Scientist: The target is a Leifsonia transcriptional regulator with an XRE-family helix-turn-helix domain: MEVAMSLVARIDSPESLGRAIEQARLLRGLSQRELARMLGTDQKYVWELENGKSTVAIQRLLRASDLLGVTLLAELDEKGTDQ

The binder starts as this nanobody, numbered sequentially rather than by an antibody scheme: QVQLQESGGGLVQAGGSLRLSCAASERSSSIPATGWFRQGPGKEREFAAAIDSSGILMYYADSVKGRFTISRDNDKNTVYLQMNSLKPDDTAVYYCAATVKKLRRITDFPYAIDYWGQGTQVTVSS

The predicted pose of the binder on its target:
């Protein structure tokens, strides 16, 4: 039996969302340049996203979640075994 | 040098809950990651869960996913493992573990441990 594991990120800020994306990229073995190619953008934008670049809409959604007691979690699945 | 002290172990019936605590001698924010391993009777020590210094990233072995929750209180320099829906197979000595290495990937934690606690016994009876 393969020891499968899961990584979970608590998303409460643009920084934590960016950190989760960075970890998901690293789990798949992708460079920032490779992810940028897949997104149709450049490496700089990927770097900025991973470091917490956000929009007012994202900031307000996160603030509303906090005020309403909503906990946002991202589960990162490197293996994809439970699809 | 980091010293880790576990507490909260004990005897509990199957289906029950326990909360383990791991207090660190160093400020929690200076320890990149802290987590838990366990060693059952006649078994090798295995990874259970880990959390990074910010509390953003949490990493679980599948055997405990959905039943155990790792968390931290940086004001108390303490990491917690909330263990719910306990099964007899969860019987083990639980060890707190920490790395002082700055890990790019939290999934490297199980291979990078620098400090271990003394262990606390958890026994789950049927």
């Amino acid at each position: 039996m393969e020891v499968a594991m899961s990584l979970v990120a608590r998303i409460d800020s643009p920084e934590s969302l960016g950190r989760a994306i960075e970890q998901a990229r690293l789990l798949r073995g992708l460079s920032q340049r490779e992810l940028a190619r897949m997104l149709g953008t450049d490496q700089k934008y990927v770097w900025e996203l991973e470091n917490g670049k956000s929009t007012v809409a994202i900031q307000r959604l996160l603030r509303a979640s906090d005020l309403l007691g909503v906990t946002l979690l991202a589960e990162l699945d490197e293996k994809g075994t439970d699809q | 040098q980091v010293q880790l002290q576990e507490s909260g172990g004990g005897l509990v019936q199957a289906g029950g809950s326990l909360r383990l605590s791991c207090a660190a001698s160093e400020r929690s924010s200076s320890i990149p990651a802290t987590g838990w391993f366990r060693q059952g009777p006649g078994k090798e020590r295995e990874f259970a869960a880990a959390i990074d210094s910010s509390g953003i990233l949490m990493y679980y072995a599948d055997s405990v996913k959905g039943r155990f929750t790792i968390s931290r209180d940086n004001d108390k320099n303490t990491v917690y493992l909330q263990m719910n829906s306990l099964k007899p197979d969860d019987t083990a000595v639980y060890y707190c573990a920490a790395t002082v290495k700055k890990l790019r990937r939290i999934t490297d934690f199980p291979y990078a441990i620098d400090y271990w606690g003394q262990g606390t016994q958890v026994t789950v009876s049927s």

Where do they meet?

Colleague: The binder's CDR2 and adjoining framework run along the target's N-terminal strand, pairing backbones with A4, S6, V8 and R10. CDR2 also reaches S16, R19 and Q23 on a target helix, while CDR3 meets the target's L7, Q23 and L26. All structures and effects here are computed, resting on how a model rates the predicted interface rather than on measurement.

Scientist: Each step mutates the template, our best binder so far. What about L57F, in CDR2?

Colleague: The leucine rests against the target's A9 and Q23. The mutant is predicted to bind better and becomes the template. Phenylalanine keeps both contacts and adds L7, R19 and A20, so its ring probably fills the largely nonpolar space between strand and helix more completely.

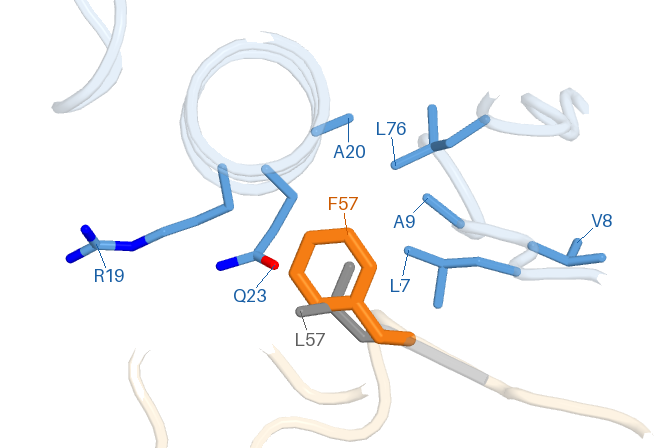
L57F beside the target's L7, A9, R19, A20 and Q23, with the old side chain gray, the new one orange and target residues blue. Only one of the repeated predictions is pictured each time, with dashes for its possible hydrogen bonds; the description keeps to bonds found in a majority of the models.

Scientist: And F57H?

Colleague: That replaces the ring lying between the target's strand and helix. It is predicted to be very damaging, and the model finds no reliable binding arrangement. Histidine is aromatic too, but probably too small and polar for this space.

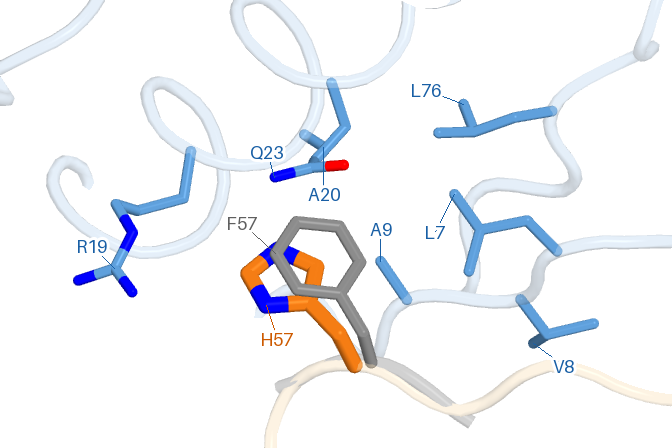
F57H with the target's L7, A9, R19, A20 and Q23.

Scientist: What does I106L do in CDR3?

Colleague: The isoleucine packs against the target's L7. The swap is predicted to be tolerated, with no clear gain, so the template stays. Leucine makes the same contact, suggesting that either branched hydrophobic shape serves.

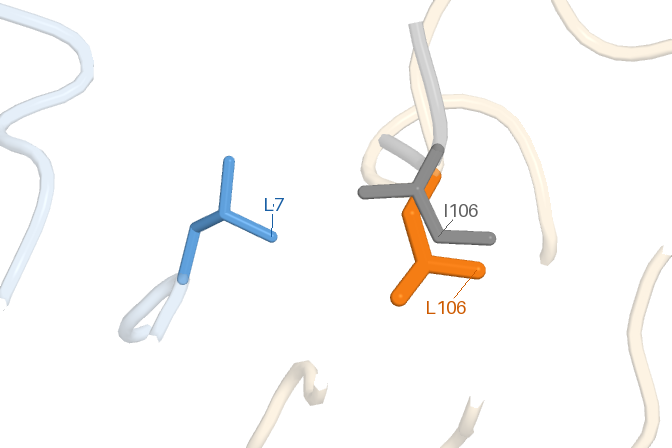
I106L next to the target's L7.

Scientist: How about Y59D, back in CDR2?

Colleague: The tyrosine lies over the target's M5, S6 and L7. This mutant is predicted to bind far worse, and its placement becomes uncertain. Aspartate likely leaves that stretch uncovered and puts a charge beside hydrophobic side chains.

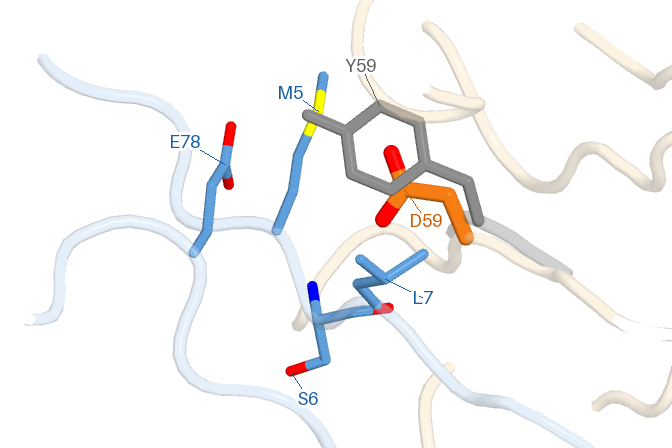
Y59D with the target's M5, S6, L7 and E78.

Scientist: What happens with F57N?

Colleague: The phenylalanine's neighbors on the target include nonpolar L7, A9 and A20. The mutation is predicted to be severely damaging, leaving no trustworthy complex. A short polar amide presumably cannot replace the ring's packing.

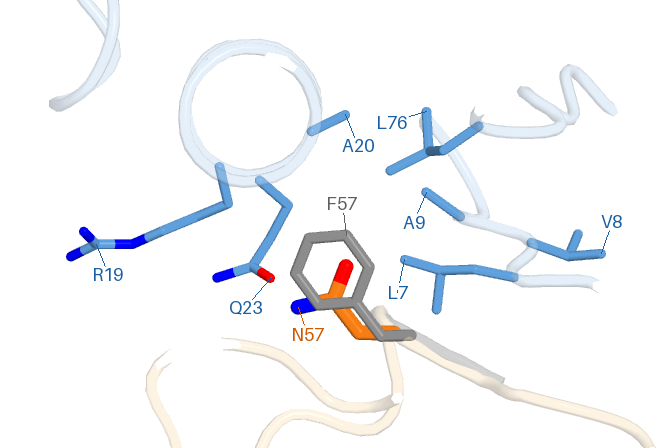
F57N overlaid on the template's pose, near the target's L7, A9, R19, A20 and Q23.

Scientist: And F57P?

Colleague: Besides touching the target's strand and helix, F57 sits between binder residues 56 and 58, whose backbones pair with that strand. Proline is predicted to bind much worse, with no dependable pose. It has little reach and may also distort the pairing.

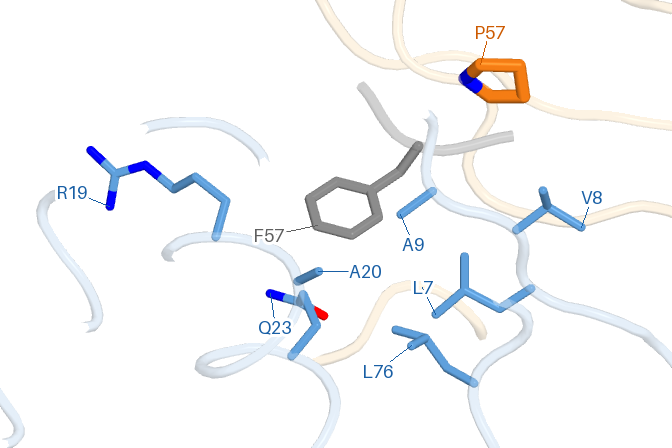
F57P overlaid on the template's pose, near the target's L7, V8, A9, R19 and Q23.

Scientist: What about the larger ring of F57W?

Colleague: Phenylalanine already spans from the target's L7 and A9 to R19, A20 and Q23. Tryptophan is predicted to be strongly damaging, and the model cannot settle on a placement. The space may be too tight for a double ring. F57 stays.

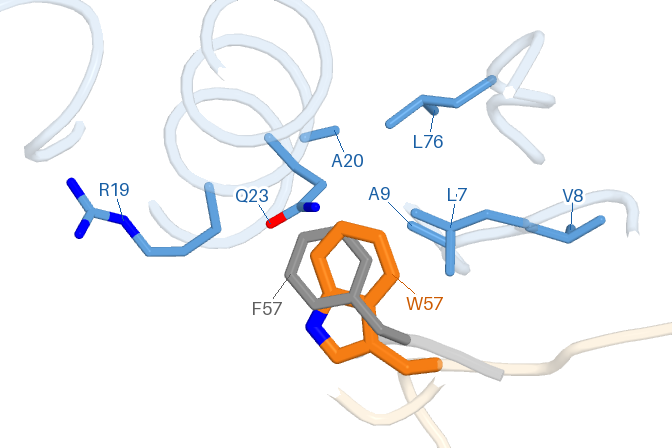
F57W with the target's L7, A9, R19, A20 and Q23.

Scientist: How does A112S fare?

Colleague: This CDR3 alanine has no consistent contact with the target. The mutation is predicted to be neutral and isn't kept. Serine makes none either, and losing a hydrogen bond elsewhere, from the binder's D62 to the target's S6, has no evident cost.

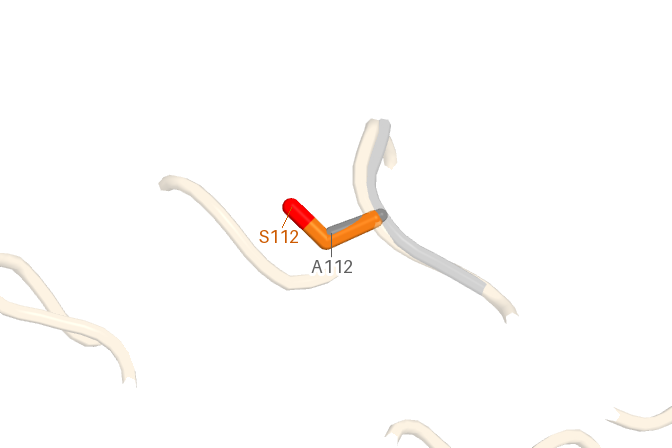
A112S, with no target residue close enough to show.

Scientist: And I56Q, in CDR2?

Colleague: The isoleucine touches the target's S16 and R19, while its backbone pairs with R10. The mutation is predicted to be advantageous and joins L57F in the template. Glutamine keeps the pairing and adds hydrogen bonds to R19 and to the backbones of R10 and S16. Its amide probably satisfies polar groups that isoleucine could only lean on. Elsewhere, the binder's T107 now meets the target's L27, and the binder's Y60 packs against the target's V8.

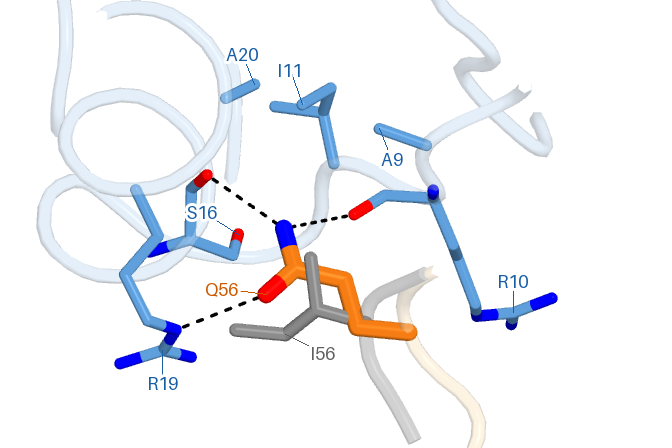
I56Q with the target's R10, I11, S16 and R19.

Scientist: What follows from T107I?

Colleague: The CDR3 threonine rests on the target's L27. The mutant is predicted to bind about as well, so the template is unchanged. Isoleucine touches the same leucine, and extra hydrophobicity alone seems to add little.

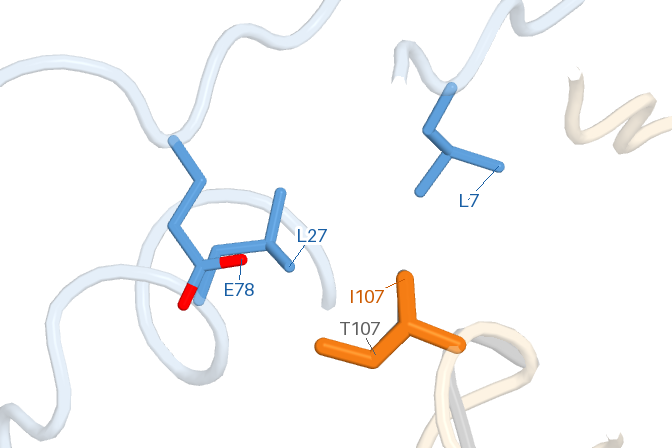
T107I near the target's L7, L27 and E78.

Scientist: What does F57N do now that Q56 is present?

Colleague: The ring still has the same five target partners. Asparagine is again predicted to bind far worse, without a credible pose. The neighboring glutamine's hydrogen bonds apparently cannot make up for the ring.

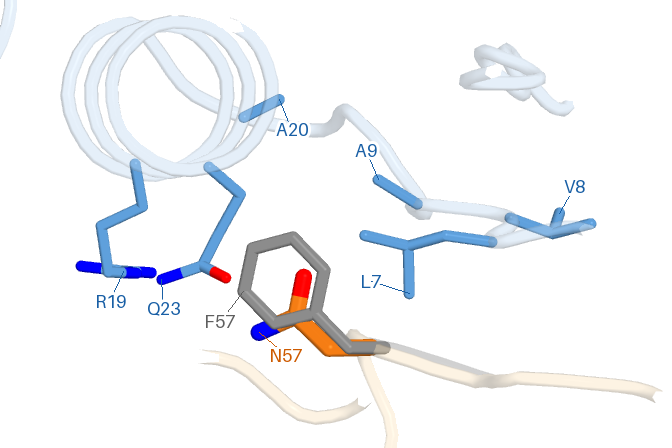
F57N overlaid on the Q56 template's pose, near the target's L7, A9, R19, A20 and Q23.

Scientist: And P110Q, in CDR3?

Colleague: The proline only grazes the target's M5. The change is predicted to be tolerated, but without benefit, and isn't adopted. Glutamine packs against M5, and the binder's I106 gains contact with the target's Q23, so added contacts need not mean improvement.

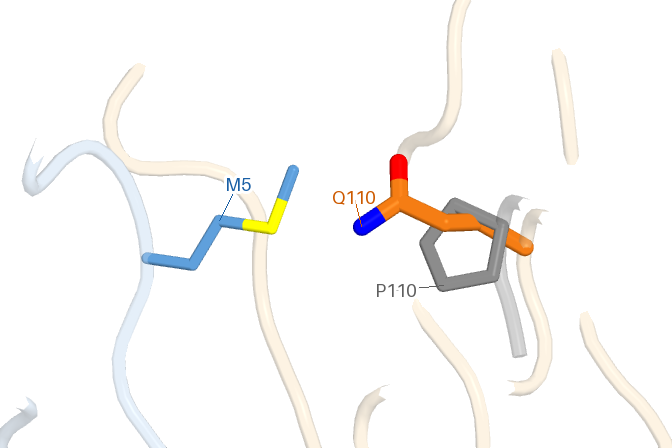
P110Q beside the target's M5.

Scientist: What about returning to the original residue with F57L?

Colleague: That removes the ring touching the target's L7, A9, R19, A20 and Q23. It is predicted to be highly damaging, so F57 remains. Leucine loses L7 and A20. The binder's Q56 gains a hydrogen bond to the target's D12 but loses those to the R10 and S16 backbones, and the binder's T107 leaves L27. The ring may therefore help position its neighbors.

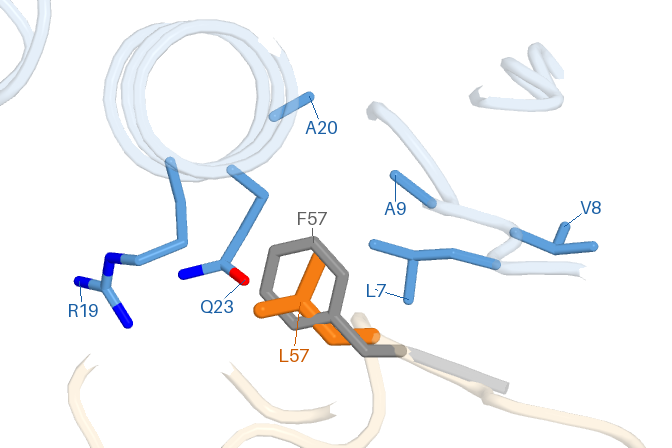
F57L with the target's L7, A9, R19, A20 and Q23.

Scientist: How does T107P turn out?

Colleague: Here the threonine's partner is still the target's L27. The mutant is predicted to bind better and becomes the template. Proline also packs on L27, so the contacts don't explain the gain. Since isoleucine made no difference, proline may work by stiffening CDR3 in a suitable shape.

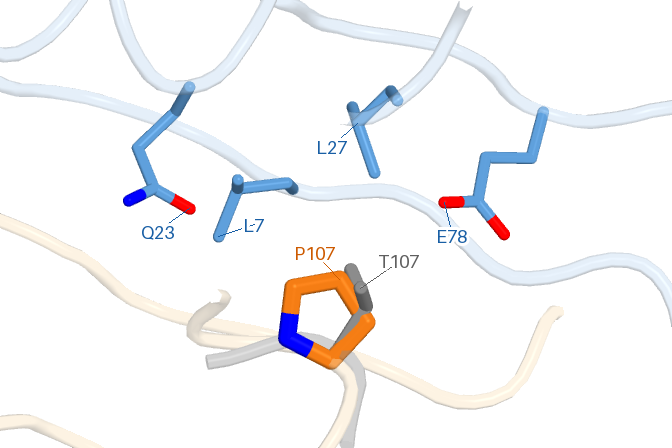
T107P near the target's L7, Q23, L27 and E78.

Scientist: And F57L with P107 in place?

Colleague: Phenylalanine bridges the target's strand and helix as before. The reversion is once more predicted to bind much worse and is dropped. Leucine reaches only A9 and Q23, and the binder's Q56 again trades its hydrogen bonds to the R10 and S16 backbones for one to D12. That supports the idea that Q56 relies on the ring.

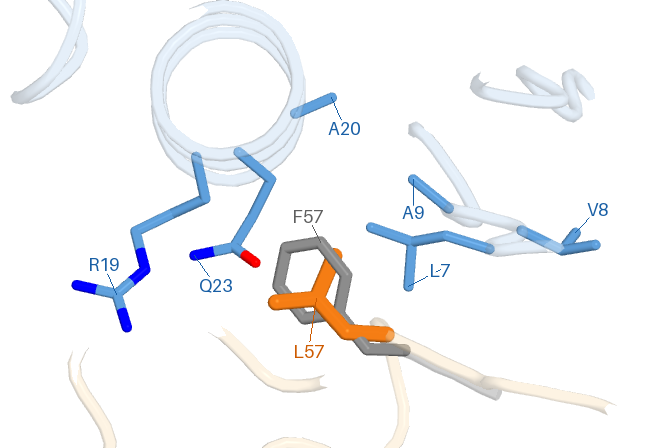
F57L in the P107 template, with the target's L7, A9, R19, A20 and Q23.

Scientist: What about G55N, in CDR2?

Colleague: The glycine just brushes the target's R10. The mutation is predicted to make little difference and isn't kept. Residue 55 now hydrogen bonds to R10 through its backbone, but such a bond at the interface's edge may barely outcompete water.

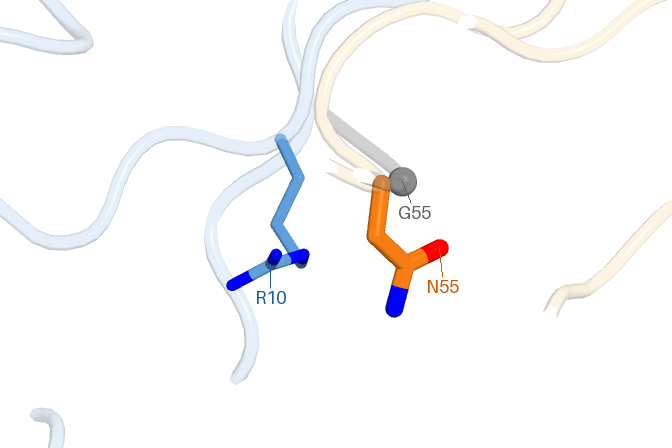
G55N beside the target's R10.

Scientist: Which design comes out best overall?

Colleague: I56Q/L57F/T107P, which has a confidently modelled interface and is predicted to bind far better than the starting nanobody. Its sequence is: QVQLQESGGGLVQAGGSLRLSCAASERSSSIPATGWFRQGPGKEREFAAAIDSSGQFMYYADSVKGRFTISRDNDKNTVYLQMNSLKPDDTAVYYCAATVKKLRRIPDFPYAIDYWGQGTQVTVSS

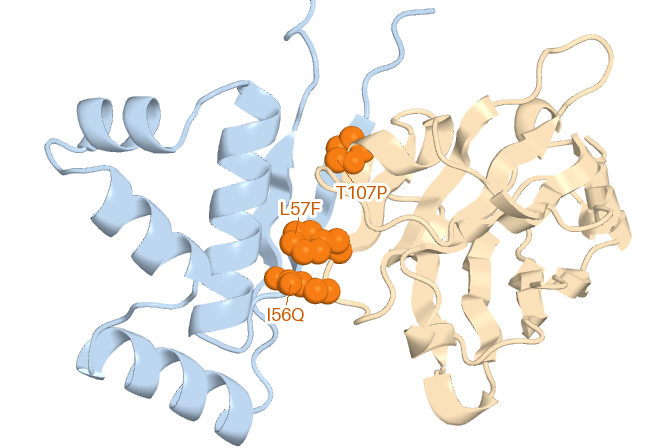
The final complex, with the target pale blue, the binder pale orange and the side chains of I56Q/L57F/T107P as orange spheres.

Scientist: So what does this target want from a binder?

Colleague: The predictions favor backbone pairing with its N-terminal strand through binder positions 56, 58, 60 and 62, with Y59 covering the target's M5 to L7. They favor phenylalanine at 57, between strand and helix, and glutamine at 56 to hydrogen bond with the target's R10, S16 and R19. In CDR3, they favor isoleucine or leucine at 106 against the target's L7, and proline at 107 against L27. The binder's K65 and R105 form modelled salt bridges to the target's E75 and E78, though neither was varied.

The things to avoid are aspartate at 59 and smaller, polar or bulkier replacements at 57. The mutations tried at 55, 110 and 112 are predicted to offer little either way.